User: The target is a DUF1488 domain-containing protein from Paraburkholderia.

Target sequence: MLFSLMLGFPGQGGDMTRNTVWSVLDESMSMAIKFKLEVDGVVHDAKISYEALRDHFGADDAAGSEEAAFYANADRIRDVAAAKVVRGERDPITMRSRDF

Starting minibinder: MSEEDVREFLEILREVKEMIEKKGFKLNQAYHAILEKYHMSKIVKVLFHLVFRDLFRAEYNISPEEAKRRLDEYISELEEMLEAMQ

This is the structural model for those sequences.
Amino acid sequence: MLFSLMLGFPGQGGDMTRNTVWSVLDESMSMAIKFKLEVDGVVHDAKISYEALRDHFGADDAAGSEEAAFYANADRIRDVAAAKVVRGERDPITMRSRDF
Amino acid sequence: MSEEDVREFLEILREVKEMIEKKGFKLNQAYHAILEKYHMSKIVKVLFHLVFRDLFRAEYNISPEEAKRRLDEYISELEEMLEAMQ
């Protein structure tokens, strides 16, 4: 089990009935984590930069730390994304360090 | 990975289990509490984040019960590794 963790297996989509965000994807090539959220019955695509996760949510350069930090703070991240949707921003709802 | 690293990580995961089972912590609360309490070695910090990524994925994609089951497996694996090093 421990050795398989070093292979960087991608995340699977979450269950909407228990989670406020889902379809979480750690996209290291773009240095961001992508996810989905629902606001007023409409599904939106969103992403949060590694910079934001490192600056505000405790991620560092350790492998897997950005995705772990994302999950640990998913409710706060979802709330910020939802506020950007309400303000009329278009998909993908993009969060950077200045948004926190 | 040194015997010291295994002992350090095992201690951390056992504390996470106690927080969840006896203190009512959610998984994310245990994650934050460990980061505040420990100055982890470099290798242990890497393993901590990889394990927690897996536990969070299990919780979000499967169930909280699957995350707890995986935590128990990680603890058992570390206990076996430590026994083999002695």
């Amino acid at each position: 089990m421990l050795f398989s963790l070093m292979l960087g297996f991608p995340g699977q989509g979450g269950d909407m009935t228990r989670n406020t965000v889902w379809s979480v994807l750690d996209e290291s090539m773009s240095m961001a984590i992508k996810f989905k959220l629902e606001v007023d019955g409409v599904v939106h695509d969103a992403k949060i930069s590694y910079e934001a996760l490192r600056d505000h949510f405790g991620a560092d350069d350790a492998a897997g730390s950005e995705e772990a930090a994302f999950y640990a703070n998913a409710d706060r991240i979802r709330d910020v994304a939802a506020a950007k949707v309400v303000r009329g921003e278009r998909d993908p709802i993009t969060m950077r360090s200045r948004d926190f | 990975m040194s015997e010291e690293d295994v002992r350090e990580f095992l201690e951390i995961l056992r504390e996470v289990k106690e927080m969840i089972e006896k203190k009512g912590f959610k998984l994310n609360q245990a994650y934050h509490a460990i980061l505040e309490k420990y100055h982890m070695s470099k290798i242990v910090k890497v393993l901590f984040h990889l394990v927690f990524r897996d536990l969070f994925r299990a919780e979000y994609n499967i169930s909280p019960e699957e995350a707890k089951r995986r935590l128990d497996e990680y603890i058992s694996e570390l206990e076996e590794m430590l026994e083999a090093m002695q």

Where is the site?

Advisor: It centers on the target's helical stretch from S65 to N73, with neighboring loop residues including D60, A62, A63 and G64. All structures and outcomes here are computed rather than measured, so real binding may differ.

User: Edits are to the binder, and the residues they touch are the target's. What about F56N+R57A in helix 3? F56 contacts A68, Y71 and A72; R57 salt-bridges E67, hydrogen-bonds to F9's backbone and touches P10, G11 and Y71.

Advisor: The variant ranks far worse than the start and has no reliable placement. Losing aromatic packing and a charge pair together probably explains it.

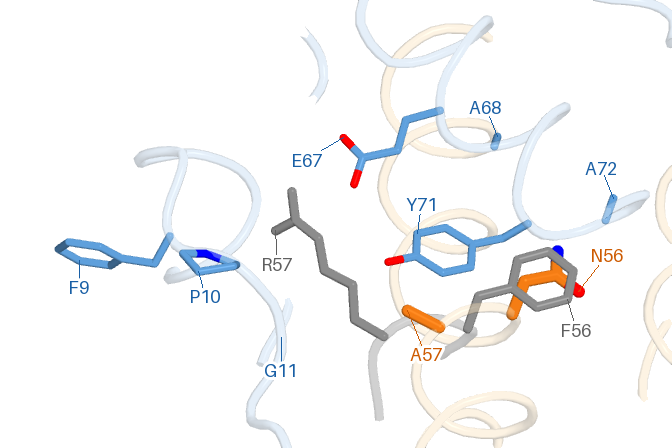
F56N+R57A near target E67, Y71 and A72, with old side chains gray, new ones orange and target residues blue. The close-ups each come from a single predicted structure, whose polar contacts are dashed; the discussion ignores those that don't recur across predictions.

User: And F56Y+R57V+E77F? Besides those same contacts, it affects helix 4, where E77 touches L2 and bonds to its backbone.

Advisor: Predicted affinity is much lower, and the docking is uncertain. Tyrosine keeps a ring, but valine cannot pair with target E67, which may contribute.

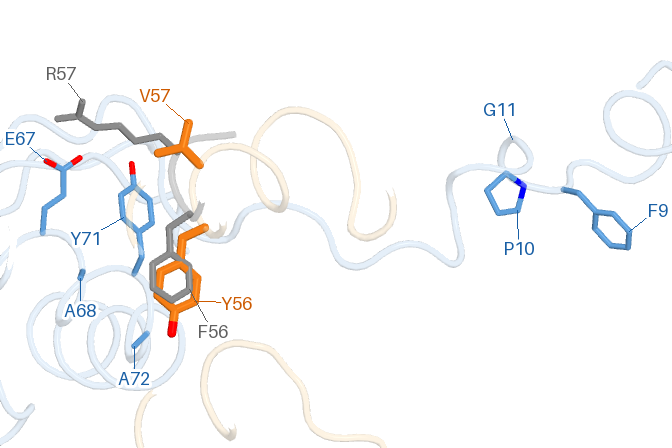
F56Y+R57V beside target E67, A68 and Y71.

User: What of Y31K+E73N? Y31 in helix 2 rests against A68 and A72; E73 in helix 4 touches M1.

Advisor: It is predicted to be very damaging, leaving no trustworthy arrangement. Lysine plausibly covers the nonpolar alanines poorly.

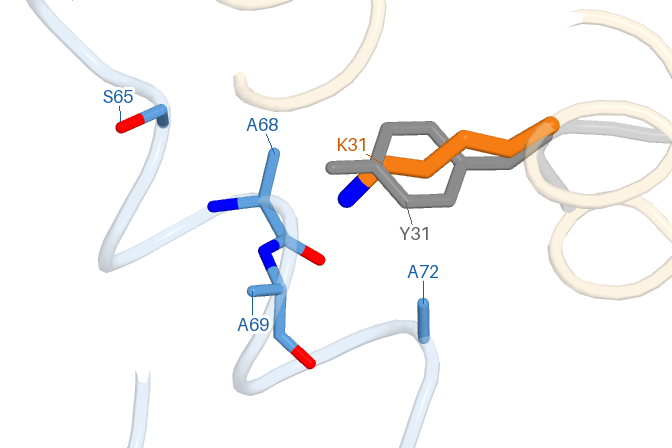
Y31K overlaid on the earlier pose, near target A68 and A72.

User: How about V46T+Y60L in helix 3? V46 grazes A62 and A63; Y60 touches N19 and Y71, its backbone bonding to N19.

Advisor: This ranks better and becomes the incumbent. The binder shifts: T46 still grazes the alanines, and L60 keeps only Y71. Binder L50 and D54 leave target L5, and binder N61 loses its bond to G14. Leucine may fit more compactly against Y71, though neither edit is isolated.

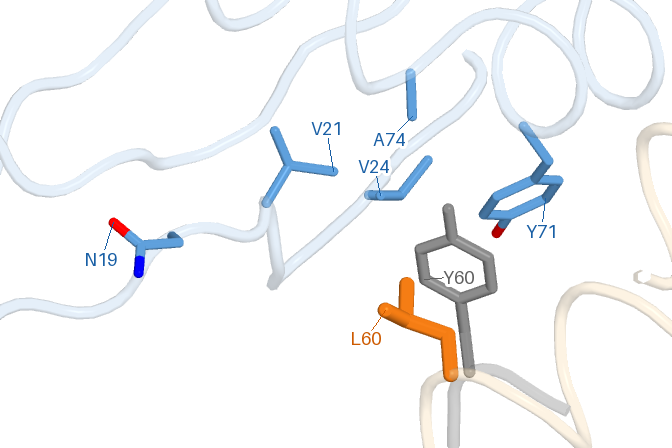
Y60L near target N19 and Y71.

User: And N28L+Y31S+L50E? N28 in helix 2 bonds to A72's backbone, Y31 covers A68 and A72, and L50 in helix 3 touches A63.

Advisor: That is computed to be strongly unfavorable, with no dependable complex. Removing a hydrogen-bonding group while making nonpolar contacts polar is a likely cause.

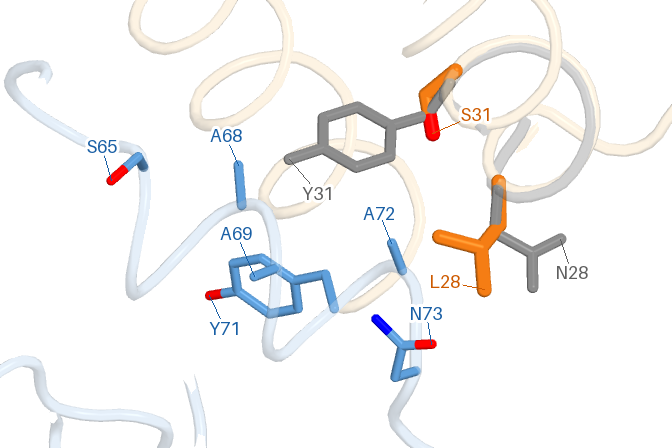
N28L+Y31S overlaid on the earlier pose, near target A68 and A72.

User: What about L50P+R57N+L60A? In the incumbent, L50 touches A63, R57 pairs with E67, and both R57 and L60 contact Y71.

Advisor: It ranks far worse, and its placement is unresolved. Proline may distort helix 3, while the shorter side chains probably give up the hold on E67 and Y71.

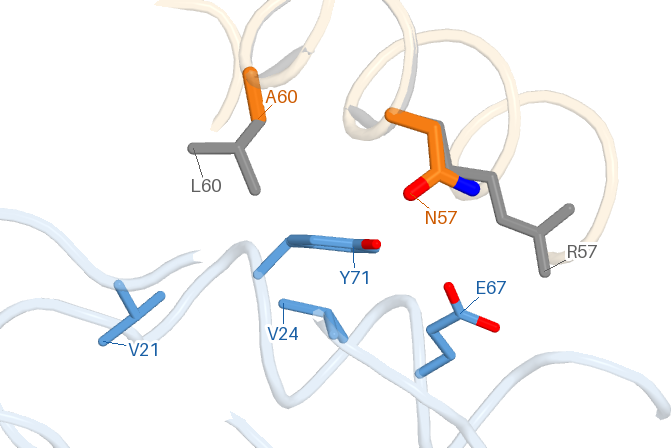
R57N+L60A overlaid on the earlier pose, near target E67 and Y71.

User: And K45A+H49E+R57H, all in helix 3? K45 salt-bridges D60, H49 touches S65, and R57 pairs with E67.

Advisor: Predicted affinity is far lower, without a credible pose. Making this face more negative probably suits the acidic site badly.

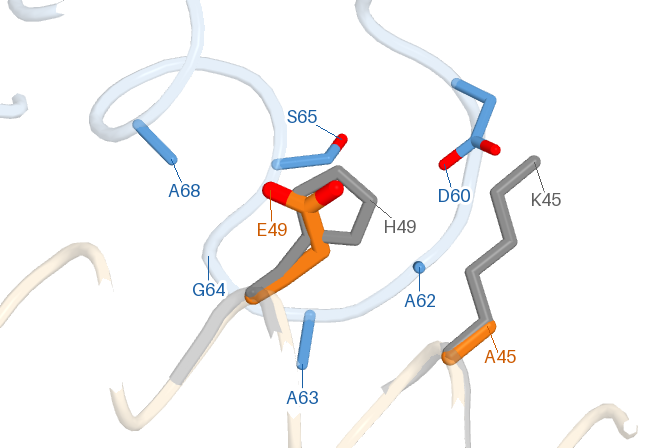
K45A+H49E overlaid on the earlier pose, near target D60 and S65.

User: How does H32N+F56L+L60I fare? H32 in helix 2 bonds to N73 and A72's backbone; F56 covers A68, Y71 and A72; L60 touches Y71.

Advisor: It ranks much worse. In a shifted pose, N32 has no stable partner, L56 misses A68, and I60 keeps Y71. Binder L50 leaves A63, while R53 gains a bridge to E67, and Y74 and L78 reach L2. Those gains apparently cannot offset a looser fit on the target helix.

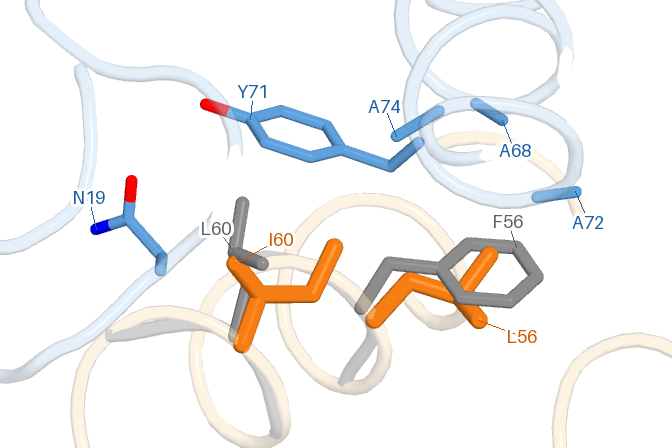
F56L+L60I near target A68, Y71 and A72, with the old binder overlaid on the new pose.

User: What about R57H+L60Y? R57 bridges to E67, and both old residues touch Y71.

Advisor: The pair is predicted to be strongly deleterious. The binder moves: H57 bonds to Q12's backbone, while Y60 bonds to T20 and V21 and touches N19, Y71 and A74. Binder R53 takes up the E67 bridge, H49 reaches G64, and L50 leaves A63. The added contacts seem a poor substitute for R57's.

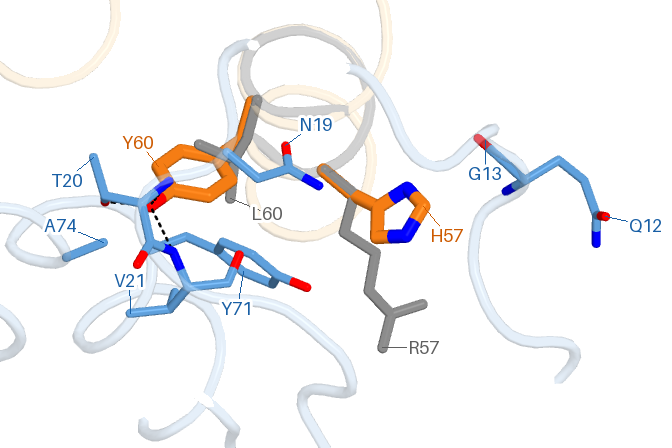
R57H+L60Y near target Q12, T20 and Y71, with the old binder overlaid on the new pose.

User: And L50F+R57N+L60F, where the old residues meet A63, E67 and Y71?

Advisor: This is computed to be very unfavorable, with no settled docking. The salt bridge is forfeited, and the larger rings may crowd the interface.

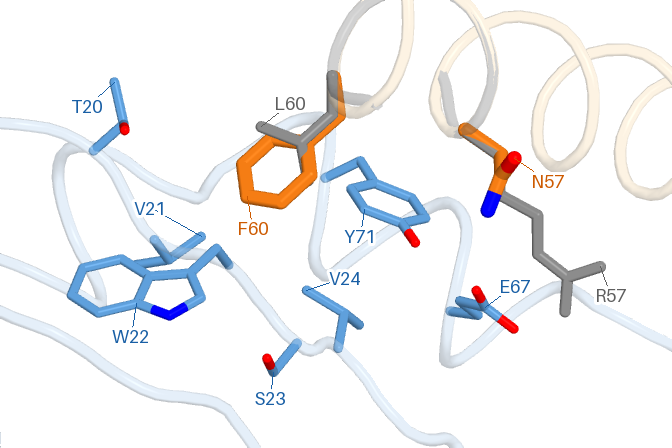
R57N+L60F overlaid on the earlier pose, near target V21, E67 and Y71.

User: What of Y31G+R57Y? Y31 lies against A68 and A72, and R57 against E67 and Y71.

Advisor: It ranks far worse and cannot be placed reliably. Glycine likely sacrifices packing and helix stability, and tyrosine lacks arginine's charge.

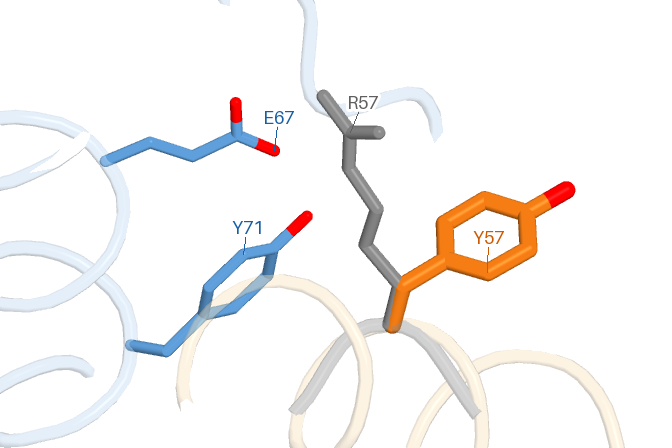
R57Y overlaid on the earlier pose, near target E67 and Y71.

User: How about L50T+R53K+F56H? Along helix 3, L50 touches A63, R53 meets G64 and E67, and F56 covers A68, Y71 and A72.

Advisor: Predicted affinity is much lower, and the geometry is uncertain. Lysine preserves the charge, but threonine and histidine may be too polar for these surfaces.

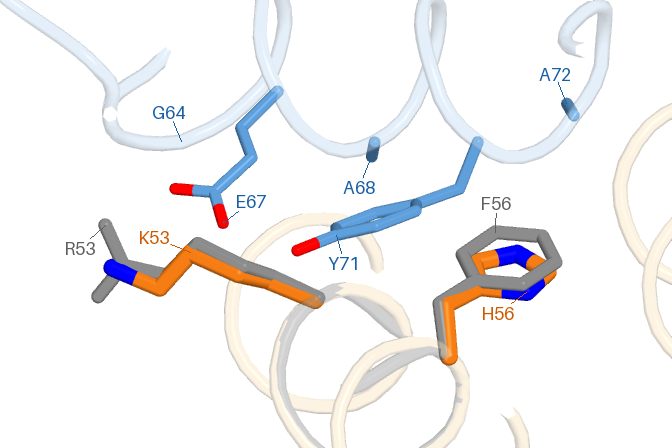
R53K+F56H overlaid on the earlier pose, near target G64, E67 and Y71.

User: And N28F+T46I+R57N? N28 bonds to A72's backbone, T46 brushes A62 and A63, and R57 engages E67 and Y71.

Advisor: The combination is predicted to be severely damaging, with no convincing pose. Losing both the hydrogen bond and the salt bridge could account for it.

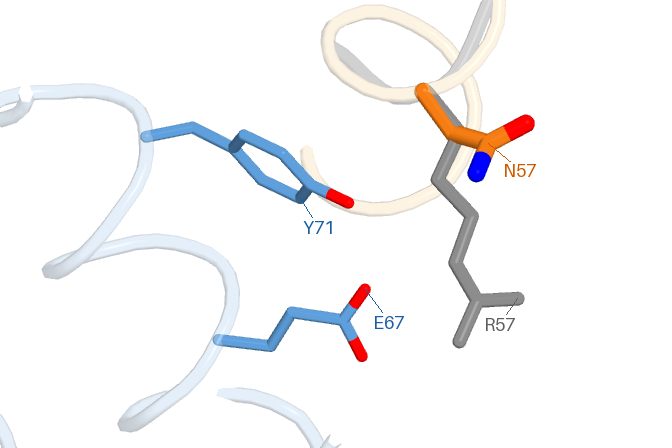
R57N overlaid on the earlier pose, beside target E67 and Y71.

User: What about F56W+R57Y+L60E? All three old residues touch Y71; F56 also covers A68 and A72, and R57 pairs with E67.

Advisor: It ranks far worse, with its position undetermined. Bulkier rings may not fit, and glutamate brings negative charge toward an already acidic site.

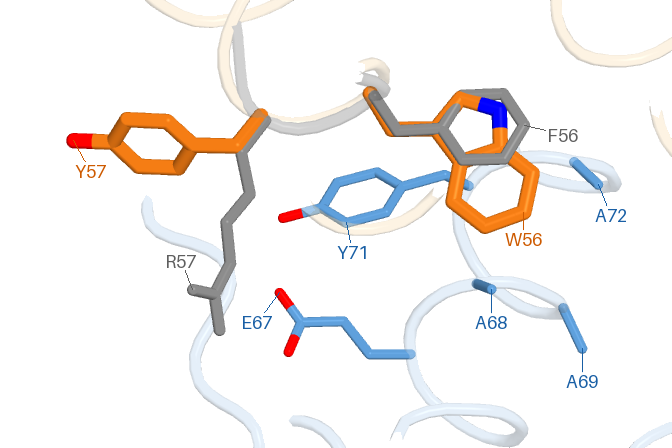
F56W+R57Y overlaid on the earlier pose, near target E67, Y71 and A72.

User: And L35K+K45R+E80S? K45 pairs with D60; L35 in helix 2 and E80 in helix 4 have no consistent partners.

Advisor: This is predicted to be beneficial and becomes the incumbent. The pose adjusts, with R45 bridging D60 and D61 and K35 bonding to G58's backbone; S80 remains unengaged. A better match to the acidic loop is plausible, though no single edit can be credited.

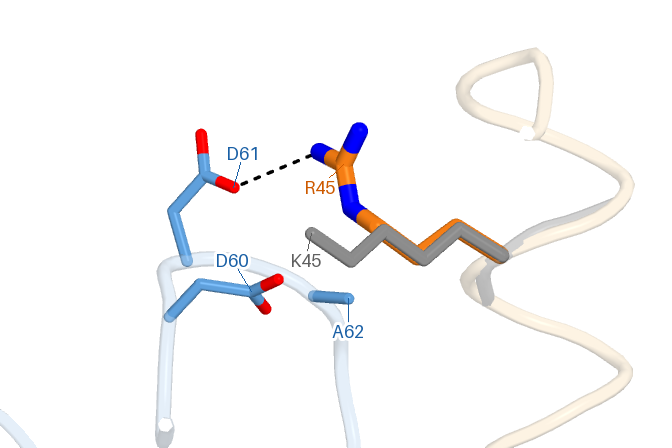
K45R near target D60 and D61, with the old binder overlaid on the new pose.

User: What of R45N+H49F+R70D? R45 bridges D60 and D61, H49 touches S65, and R70 in helix 4 has no lasting contact.

Advisor: Predicted affinity is higher, making this the incumbent. N45 hydrogen-bonds to D60, F49 spreads across D60, A62 and S65, and D70 stays unengaged. Binder N28 and K35 lose their bonds to the target backbone. The phenyl ring's broader packing may outweigh the lost polar contacts, but it is not tested alone.

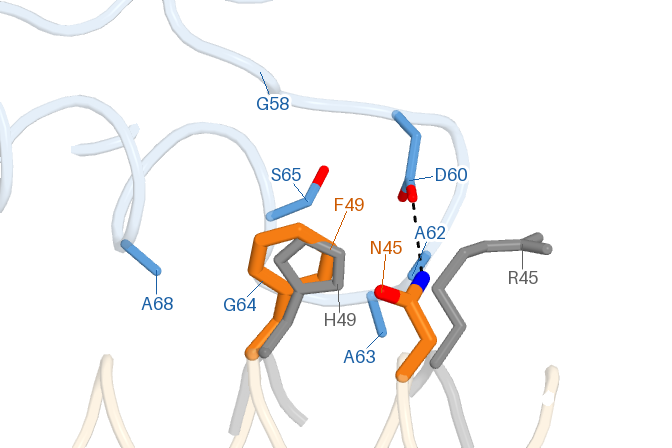
R45N+H49F near target D60, A62 and S65.

User: How about Y31F+F56V+R57H? Y31 and F56 share A68 and A72, F56 and R57 share Y71, and R57 bridges E67.

Advisor: It is computed to be highly unfavorable, with no reliable arrangement. Valine probably covers too little surface, and histidine is a poor stand-in for arginine's reach and charge.

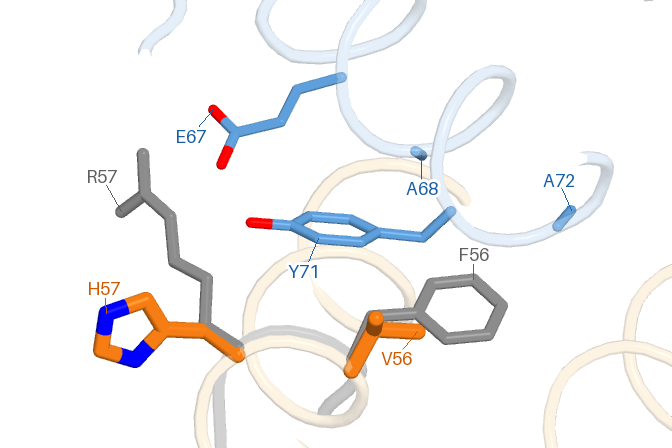
F56V+R57H overlaid on the earlier pose, near target E67, A68 and Y71.

User: And K26R+Y31L+R53I? K26, in a loop, has no regular partner; Y31 covers A68 and A72; R53 meets G64 and E67.

Advisor: That ranks much worse. R26 stays unengaged, L31 only skims A68, and I53 touches G64, E67 and A68. Binder N28 bonds to A72's backbone in place of H32, F49 trades D60 for A68, and L50 leaves A63. Thinner alanine coverage and lost positive charge near E67 may both matter.

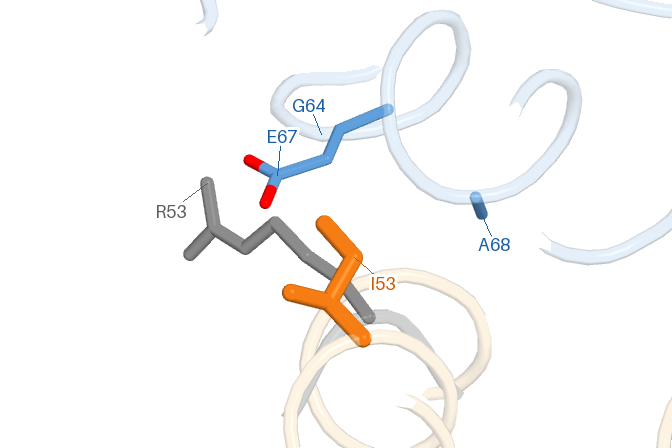
R53I beside target G64, E67 and A68.

User: Which design comes out best overall?

Advisor: The incumbent, carrying L35K+K45N+V46T+H49F+Y60L+R70D+E80S. It ranks far better than the start, and its interface is predicted with confidence.

Final sequence: MSEEDVREFLEILREVKEMIEKKGFKLNQAYHAIKEKYHMSKIVNTLFFLVFRDLFRAELNISPEEAKRDLDEYISELESMLEAMQ

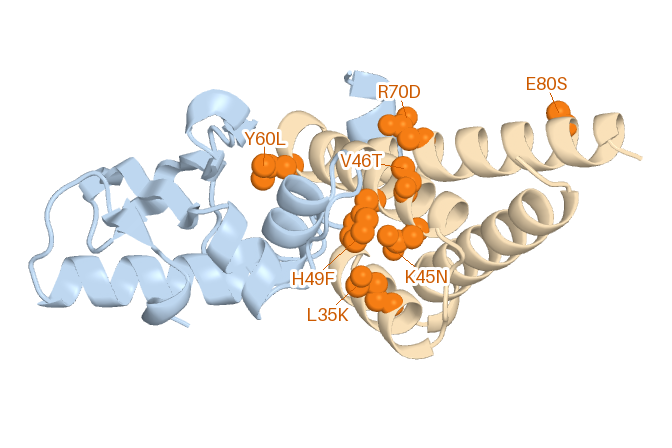
The final complex, with the target pale blue, the binder pale orange and side chains that differ from the start as orange spheres.

User: So what does this target want from a binder?

Advisor: The predictions favor nonpolar coverage of target A68, Y71 and A72, supplied by aromatic Y31 and F56 and aliphatic L60. They also favor long, positive side chains near target E67, with R57 forming the salt bridge and R53 alongside, and a hydrogen-bonding H32 facing target A72 and N73. At the target loop, the preferred combination is hydrophobic F49 and L50 with a polar partner for target D60 at binder position 45, which need not be charged.

They disfavor stripping away those rings, adding negative charge to the contact face, or replacing R57. Every variant altering Y31, L50, R53, F56 or R57 ranks far worse, even with similar side chains. Since the edits always come in groups, each position's preference remains an inference.